The target is dihydrodipicolinate reductase from Aliiroseovarius.

Target sequence: MGRIAVLLATIMLGNAQNAQAGDAFLPMRGDEIRAALTDARVVYSGKDQGRWQLFHADGRTLYVAGAESWGRWFVKEDQYCSSWPPASHVDCYDMLRAGDRVRFVGARGTIYEGGIK

Starting nanobody, numbered sequentially: QVQLQESGGGLVQPGGSLRLSCAASGFTFSDSNMYWVRQAPEKGLEWVSTIIVELNETYYKDSVKGRFTVSRDNAKNTLYLQMNSLKPEDAAQYYCAKDKSSESIGPFFDPSYIYRGQGTQVTVSS

Computed backbone of the complex, before any changes:
């Protein structure tokens, strides 16, 4: 099921040299999410400009929005998930990628986009 | 609907122990992260302990580390807080609680986004 959706979303080839605006965002599978985020940094843009986040292989994550906040991240099926103790809730997001850009999409449609390195 | 009912509070001497229980219904307990908060008279809610199921991790406020243990029994849909070496400053109404999703990407806490029960009173006196 997820593999068929990934195949249907591979039309971005026309922009292969350029990871800028206009590249098609393709859904990421759970293994792709782990590979992309492990030891990576995301610098958020748009409504979240000035914020950034580090992701460690051991499941720790640092979110910086003026103040620094440590939490946990993991992959569940084909979604990125995080938690921020002492809060108990866990939120999970679909992820999409176009070159060095990633999007996190919440269940209610909220989008967080940034550059990933 | 989410329903939480705390029990097991009481009067105990300093250094004593109590075990609080939180009976849960109206949601899938085995998949749910939960926490304990407490409130002393004329004070705000204070976080005590959190259990995160997906990570198999527990977290504690510094002042209770080594003395309190959160645990759960999925067969009984019950969350527990074992409280040892109780101190007068631990006296409070204790609530089990569950957060609603925030979709914030980063940390978020808003008391209006929690479910909790009516609480159970813990009194510590010599």
């Amino acid at each position: 099921m997820g593999r068929i959706a990934v195949l249907l979303a591979t039309i971005m080839l026309g922009n292969a040299q350029n990871a800028q605006a206009g590249d098609a965002f393709l859904p990421m599978r759970g293994d792709e999410i782990r590979a992309a985020l492990t030891d990576a940094r995301v610098v958020y843009s748009g409504k979240d400009q000035g914020r950034w986040q580090l992701f460690h292989a051991d499941g720790r994550t640092l979110y910086v929005a003026g103040a620094e906040s440590w939490g946990r991240w993991f992959v569940k099926e084909d979604q990125y998930c995080s938690s921020w103790p002492p809060a108990s809730h866990v939120d999970c997001y679909d992820m999409l990628r176009a070159g060095d850009r990633v999007r996190f999409v919440g269940a209610r449609g909220t989008i967080y986009e940034g550059g990933i390195k | 609907q989410v329903q939480l009912q705390e029990s097991g509070g009481g009067l105990v001497q300093p250094g004593g122990s109590l075990r609080l229980s939180c009976a849960a219904s109206g949601f899938t307990f085995s998949d749910s992260n939960m926490y304990w908060v407490r409130q002393a008279p004329e004070k705000g809610l204070e976080w005590v302990s959190t259990i995160i199921v997906e990570l198999n991790e527990t977290y504690y406020k510094d002042s209770v580390k080594g003395r309190f243990t959160v645990s759960r029994d999925n067969a009984k849909n019950t969350l527990y807080l074992q409280m040892n070496s109780l101190k007068p400053e631990d006296a409070a109404q204790y609530y089990c609680a569950k957060d609603k999703s925030s979709e914030s990407i980063g940390p978020f806490f808003d008391p209006s986004y929690i479910y909790r029960g009516q609480g159970t009173q813990v009194t510590v006196s010599s």

All structures and binding outcomes here are computed predictions, untested by experiment.

## Trial 1: Ser101Glu and Ser102Thr

The starting binder has no reliable placement, so these CDR3 serines have no known partners. Do Ser101Glu and Ser102Thr enhance predicted affinity?

Yes, and this variant becomes the template, the best design so far, on which further edits are made. Glu101 forms a salt bridge with target Arg108, and Thr102 hydrogen-bonds to target Asp91. Either or both may help anchor the loop.

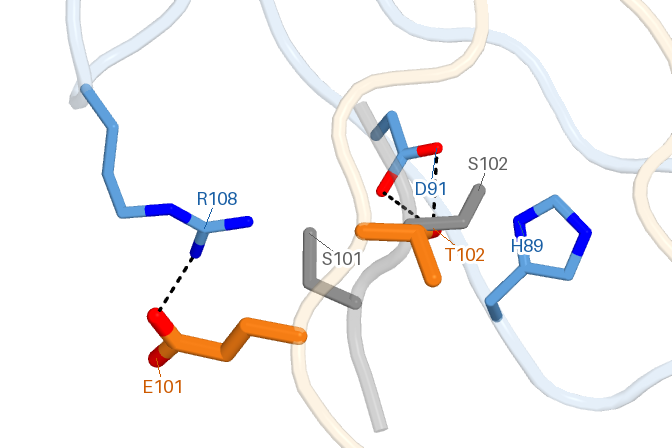
Ser101Glu and Ser102Thr (old side chains gray, new orange) beside target His89, Asp91 and Arg108 (blue). Only one of the repeated predictions is pictured each time, with dashes for its possible hydrogen bonds; some don't hold up in repeat predictions, and the text doesn't count them.

## Trial 2: Thr50His

In CDR2, Thr50 hydrogen-bonds to the target's Pro86 backbone and rests against its Ser88. Is binding lost with Thr50His?

Yes, predicted binding falls sharply, and no dependable pose remains. A bulky ring probably cannot fit where the small hydroxyl reaches the backbone.

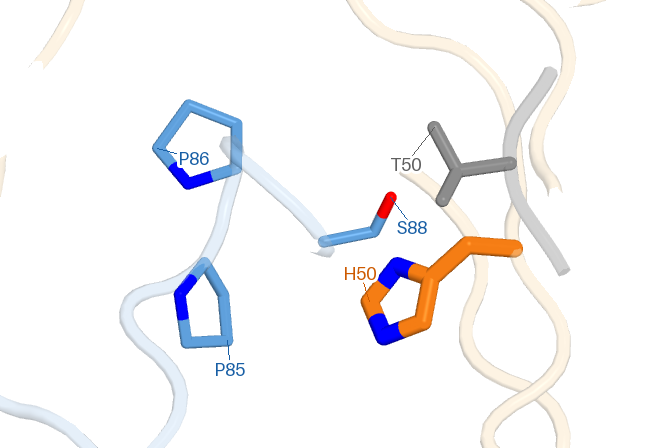
Thr50His beside target Pro85, Pro86 and Ser88.

## Trial 3: Tyr35Leu

Tyr35 in CDR1 lies against target Ser88. Does the Tyr35Leu variant hold on more tightly?

In the model, yes, and it becomes the template. Leu35 keeps that contact, while binder Asp99 gains hydrogen bonds to target Ser88 and His89, although binder Ser104 and Ile105 lose backbone bonds. The smaller side chain may let this target loop settle closer.

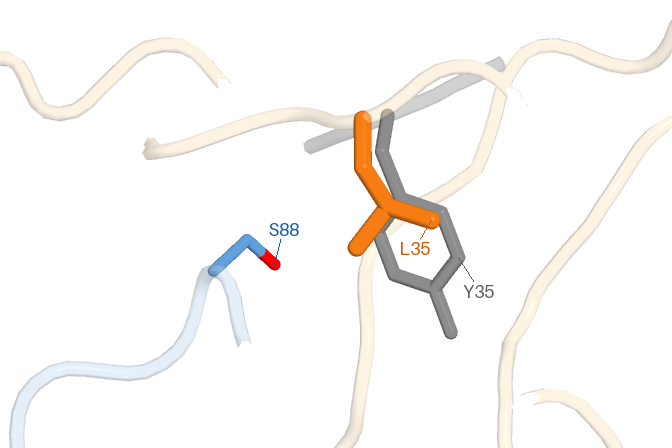
Tyr35Leu beside target Ser88.

## Trial 4: Glu103Asp

Glu103 in CDR3 hydrogen-bonds to target Ala107, Arg108 and Thr110, and forms a salt bridge with that arginine. Following Glu103Asp, how does binding compare?

It is predicted to be comparable, so the template stays. Asp103 loses the salt bridge but adds a bond to the target's Gly109 backbone, perhaps an even trade.

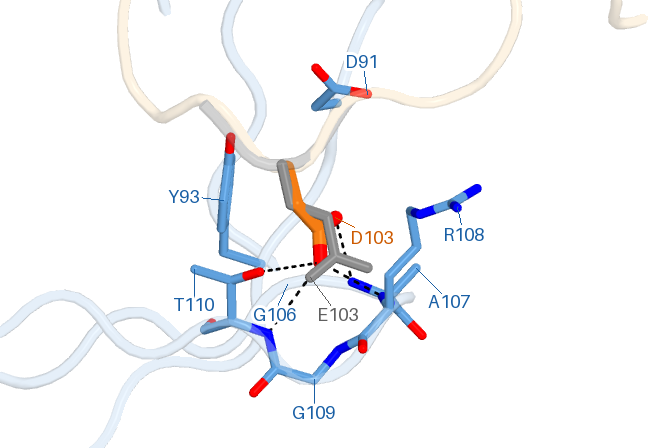
Glu103Asp beside the target stretch from Gly106 to Thr110.

## Trial 5: Glu54Ala and Ile105Leu

Glu54 in CDR2 touches target Phe74 and Val90, while Ile105 in CDR3 nestles among target Tyr44, Tyr63, Tyr93, Phe104 and Tyr112. Would Glu54Ala with Ile105Leu strengthen the grip?

No, the modelled grip weakens. Ala54 no longer reaches Val90, and Leu105 stops packing against Tyr93 and Phe104. Either loss could be responsible.

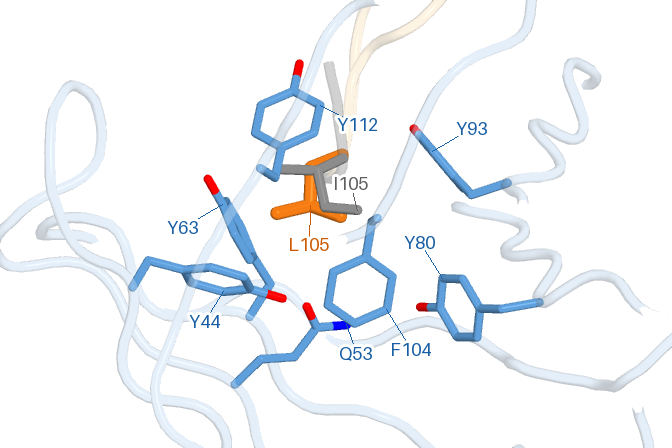
Ile105Leu among target Tyr44, Tyr63, Tyr93, Phe104 and Tyr112.

## Trial 6: Glu101Leu

Binder Glu101 now only grazes target His89, Asp91 and Arg108. Does Glu101Leu give a stronger binder, a weaker one or no change?

Essentially no change is predicted, and Glu101 stays. Leu101 leans on Arg108, suggesting that a negative charge is dispensable here.

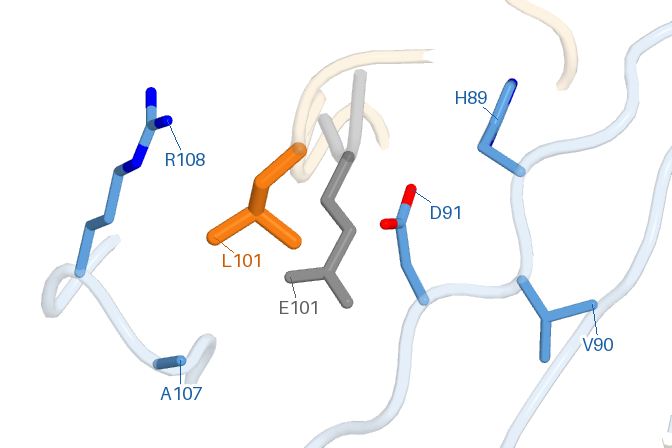
Glu101Leu near target His89, Asp91 and Arg108.

## Trial 7: Gly106Met

The binder's Gly106, in CDR3, brushes target Tyr63 and Trp84. Does Gly106Met enhance affinity?

No, predicted affinity diminishes. Met106 packs against both rings and target Ser69, but binder Asp99 loses bonds to target Ser88 and His89. Adding a side chain may shift CDR3 at the expense of existing contacts.

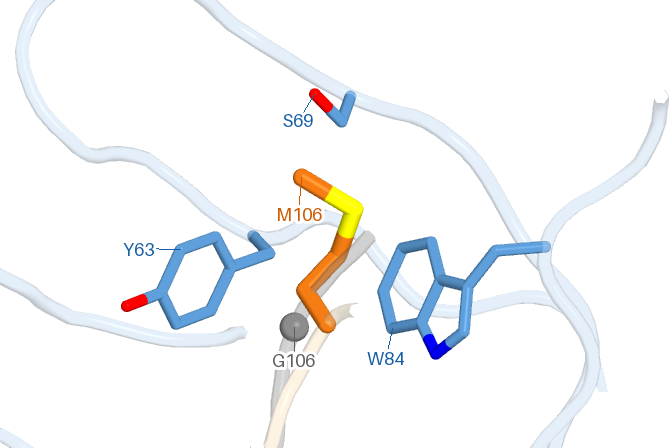
Gly106Met beside target Tyr63, Ser69 and Trp84.

## Trial 8: Ile105Glu

Binder Ile105 sits in the target's aromatic cluster, its backbone bonded to target Tyr93. Is binding lost with Ile105Glu?

Yes, computed binding drops steeply, leaving no trustworthy placement. Burying a carboxylate among largely nonpolar rings is probably too costly.

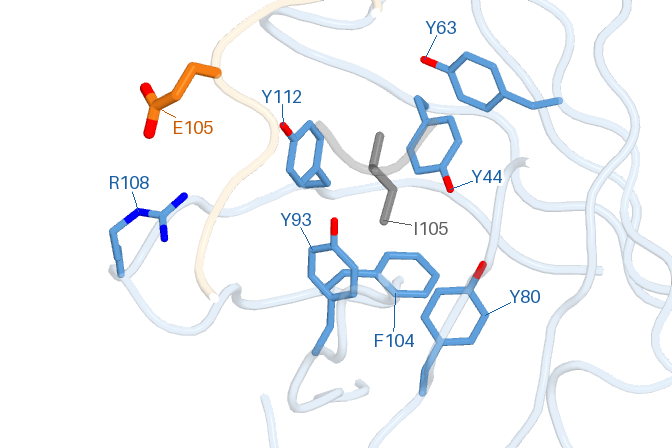
Ile105Glu, laid onto the template's pose, among target Tyr44, Tyr93, Phe104 and Tyr112.

## Trial 9: Thr102Leu and Ile105Val

Binder Thr102 hydrogen-bonds to target His89 and Asp91, while binder Ile105 fills the aromatic cluster. Do Thr102Leu and Ile105Val tighten the hold?

Seemingly not; the predicted hold loosens greatly. Leu102 loses those hydrogen bonds, and the shorter Val105 packs against only target Tyr44 and Tyr112. Both plausibly hurt, but their shares cannot be separated.

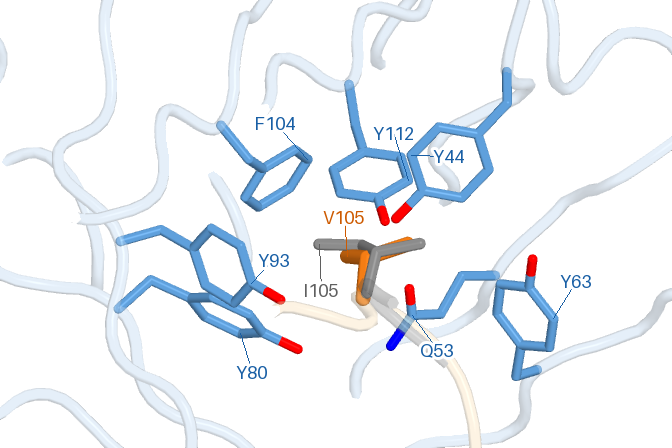
Ile105Val among target Tyr44, Tyr93, Phe104 and Tyr112.

## Trial 10: Asn33Val

Asn33 in CDR1 touches target Ser88 and hydrogen-bonds to its backbone. Following Asn33Val, how does the binder compare with the template?

It is predicted to bind far worse and cannot be placed with confidence. Valine's side chain cannot make that hydrogen bond, a likely cause.

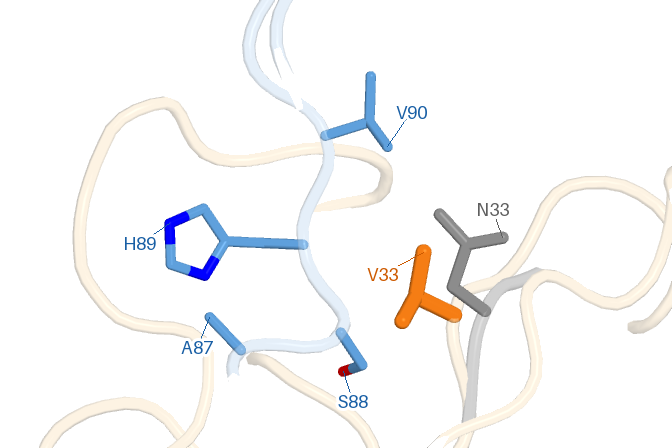
Asn33Val, laid onto the template's pose, beside target Ala87 through Val90.

## Trial 11: Gly106Asp

Binder Gly106 makes only glancing contact with target Tyr63 and Trp84. Would Gly106Asp strengthen the grip?

No, the expected grip weakens. Asp106 gains a salt bridge with target Arg51 and packs against Tyr63, but binder Ile105 loses its own contact with that ring. As with methionine, new contacts may not repay the loss of glycine's compactness and backbone freedom.

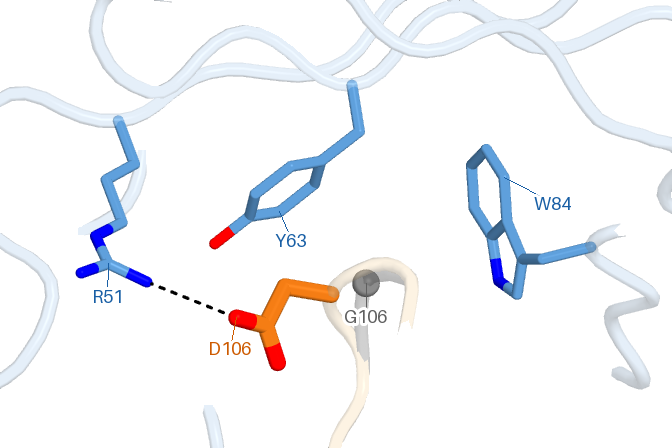
Gly106Asp beside target Arg51, Tyr63 and Trp84.

## Trial 12: Glu54Asp and Gly106Asp

Binder Glu54 rests on target Phe74 and Val90, and binder Gly106 skims target Tyr63 and Trp84. Do Glu54Asp and Gly106Asp make the binder stronger, weaker or no different?

Much weaker, by prediction, with no reliable pose. Gly106Asp alone costs less, so shortening Glu54 apparently adds harm in this pairing, perhaps through lost packing.

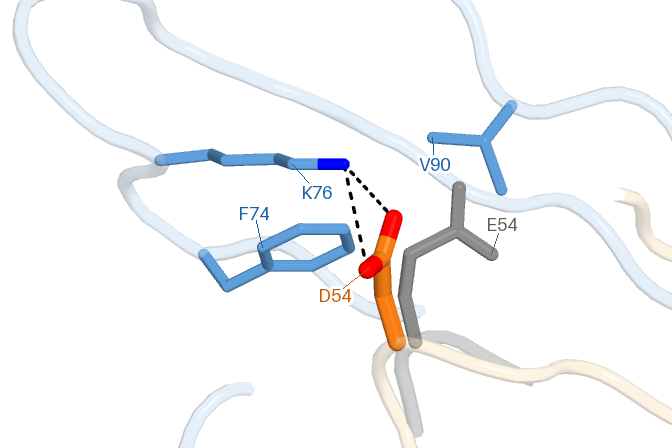
Glu54Asp beside target Phe74, Lys76 and Val90.

## Trial 13: Leu35Thr

Binder Leu35 presses against target Ser88. Does the Leu35Thr variant show enhanced affinity?

No, modelled affinity is diminished. Thr35 hydrogen-bonds to Ser88, but binder Asp99 loses its backbone bond to that serine, and binder Phe109 leaves target Ala87. Since leucine outperforms both tyrosine and threonine, a medium-sized nonpolar side chain seems to fit best.

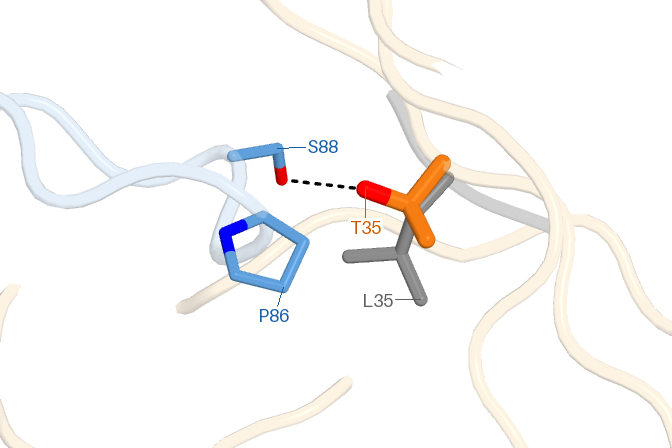
Leu35Thr beside target Pro86 and Ser88.

## Trial 14: Asp99Glu

Asp99 in CDR3 contacts target Ala87, Ser88 and His89, hydrogen-bonding to the latter two. Is binding lost with Asp99Glu?

No, predicted binding rises greatly, and this becomes the template. Glu99 keeps the packing and the bonds to Ser88 and the His89 backbone. Binder Glu101 now lies against target Arg108, and binder Glu103 against target Asp91 and Tyr93, while binder Thr102 loses its bonds to Asp91. The longer side chain may let CDR3 seat better, though the contacts alone do not explain so large a gain.

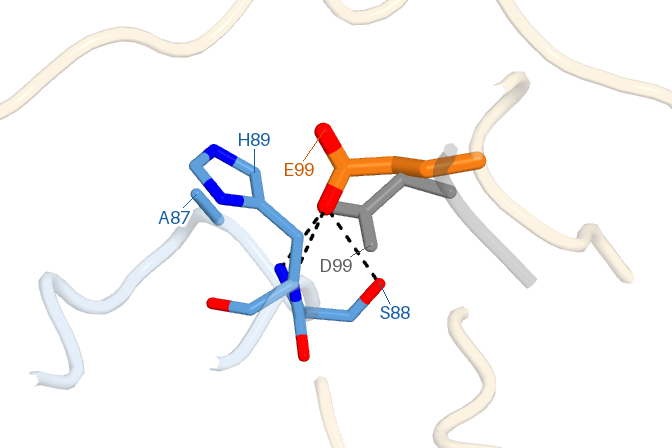
Asp99Glu beside target Ala87, Ser88 and His89.

## Trial 15: Pro107Phe and Phe109Arg

In CDR3, Pro107 touches target Tyr63, Ser69 and Trp84, and Phe109 covers target Pro86 and Ala87. Do Pro107Phe and Phe109Arg give a tighter hold?

Seemingly not; the computed hold is far looser. Phe107 keeps Trp84 but trades Tyr63 and Ser69 for Pro86 and Ala87, which Arg109 also touches. Losing proline's rigidity or placing charge on a nonpolar patch could each contribute.

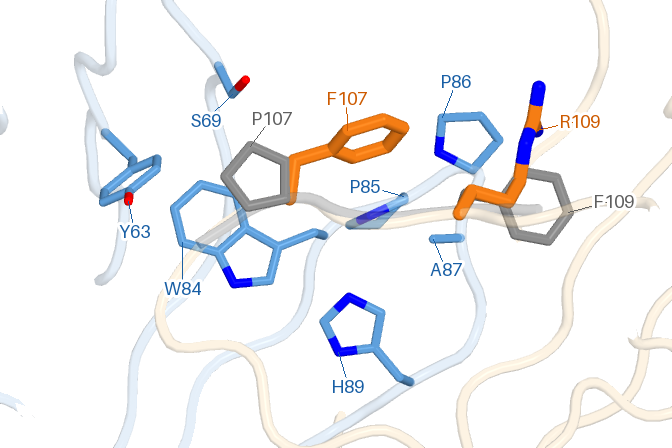
Pro107Phe and Phe109Arg near target Tyr63, Ser69, Trp84, Pro86 and Ala87.

## Trial 16: Glu99His and Glu103Ser

Binder Glu99 bonds to the target backbone at Ser88 and His89, and binder Glu103 does so at Ala107. Following Glu99His and Glu103Ser, how does binding compare?

It is predicted to be far worse, with no convincing pose. Carboxylates are good partners for backbone amides, so removing both may unfasten CDR3, though neither edit is tested alone.

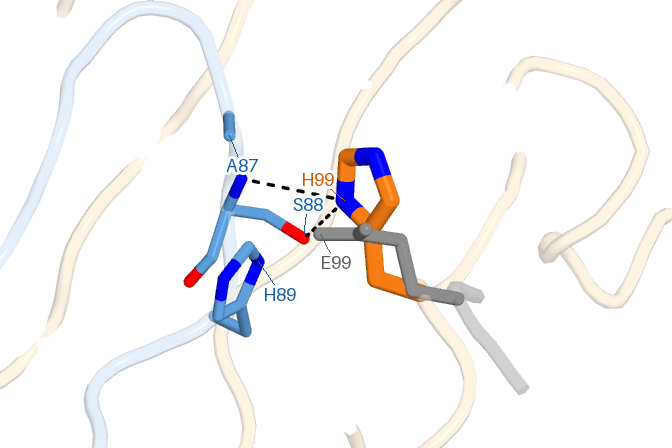
Glu99His beside target Ala87, Ser88 and His89.

## Trial 17: Thr102Ser

Binder Thr102 now rests against target His89. Would Thr102Ser strengthen the grip?

No, the predicted grip weakens. Ser102 gains a hydrogen bond to target Asp91 but gives up the His89 packing, and binder Glu103 stops packing against Asp91. Threonine's methyl group seems worth more than the new bond.

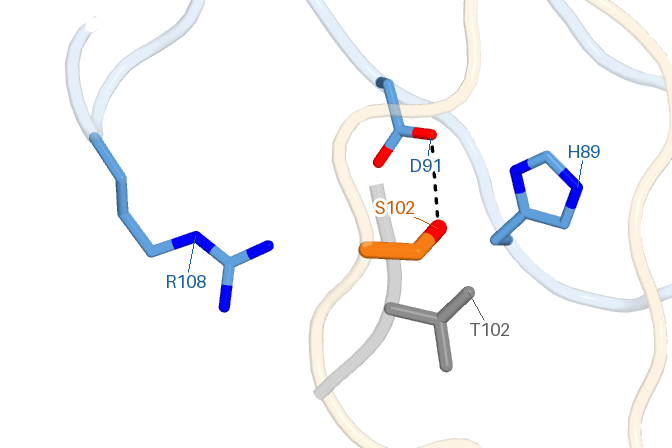
Thr102Ser near target His89, Asp91 and Arg108.

## Trial 18: Asn33Tyr

Binder Asn33 still touches target Ser88 and bonds to its backbone. Does Asn33Tyr make binding stronger, weaker or no different?

Much weaker in the model, which finds no dependable placement. Tyrosine is probably too large to reproduce the bond, and with valine also faring poorly, this position appears to need a small polar group.

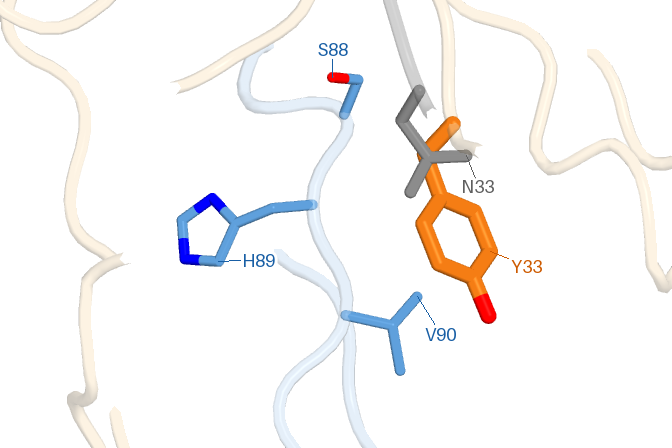
Asn33Tyr beside target Ser88, His89 and Val90.

## What this target wants

The best design comes from trial 14 and carries Tyr35Leu, Asp99Glu, Ser101Glu and Ser102Thr. It has a confidently modelled interface and is predicted to bind far better than the start.

Final sequence: QVQLQESGGGLVQPGGSLRLSCAASGFTFSDSNMLWVRQAPEKGLEWVSTIIVELNETYYKDSVKGRFTVSRDNAKNTLYLQMNSLKPEDAAQYYCAKEKETESIGPFFDPSYIYRGQGTQVTVSS

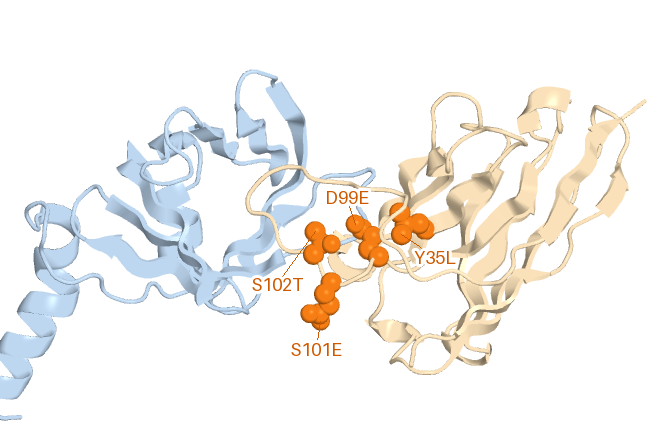
The final complex, with the target pale blue, the binder pale orange and side chains changed from the start as orange spheres.

The predictions favor a close fit around the target loop from Pro86 to His89. On the binder, that means compact hydrogen-bonding side chains at Asn33 and Thr50, a medium nonpolar one at Leu35, a long carboxylate at Glu99 and a methyl-bearing Thr102.

They also favor binder Ile105 in the target's aromatic cluster, followed by glycine and probably proline. Binder Glu54 and Phe109 seem worth keeping for their packing, although they are edited only alongside other positions. Before Asp99Glu, at least, binder position 101 tolerates leucine and position 103 accepts either acid.

The predictions argue against rings at binder positions 33, 35 and 50, a negative charge at 105 and added side chains at 106. A new hydrogen bond or salt bridge is not enough when it costs contacts elsewhere along CDR3.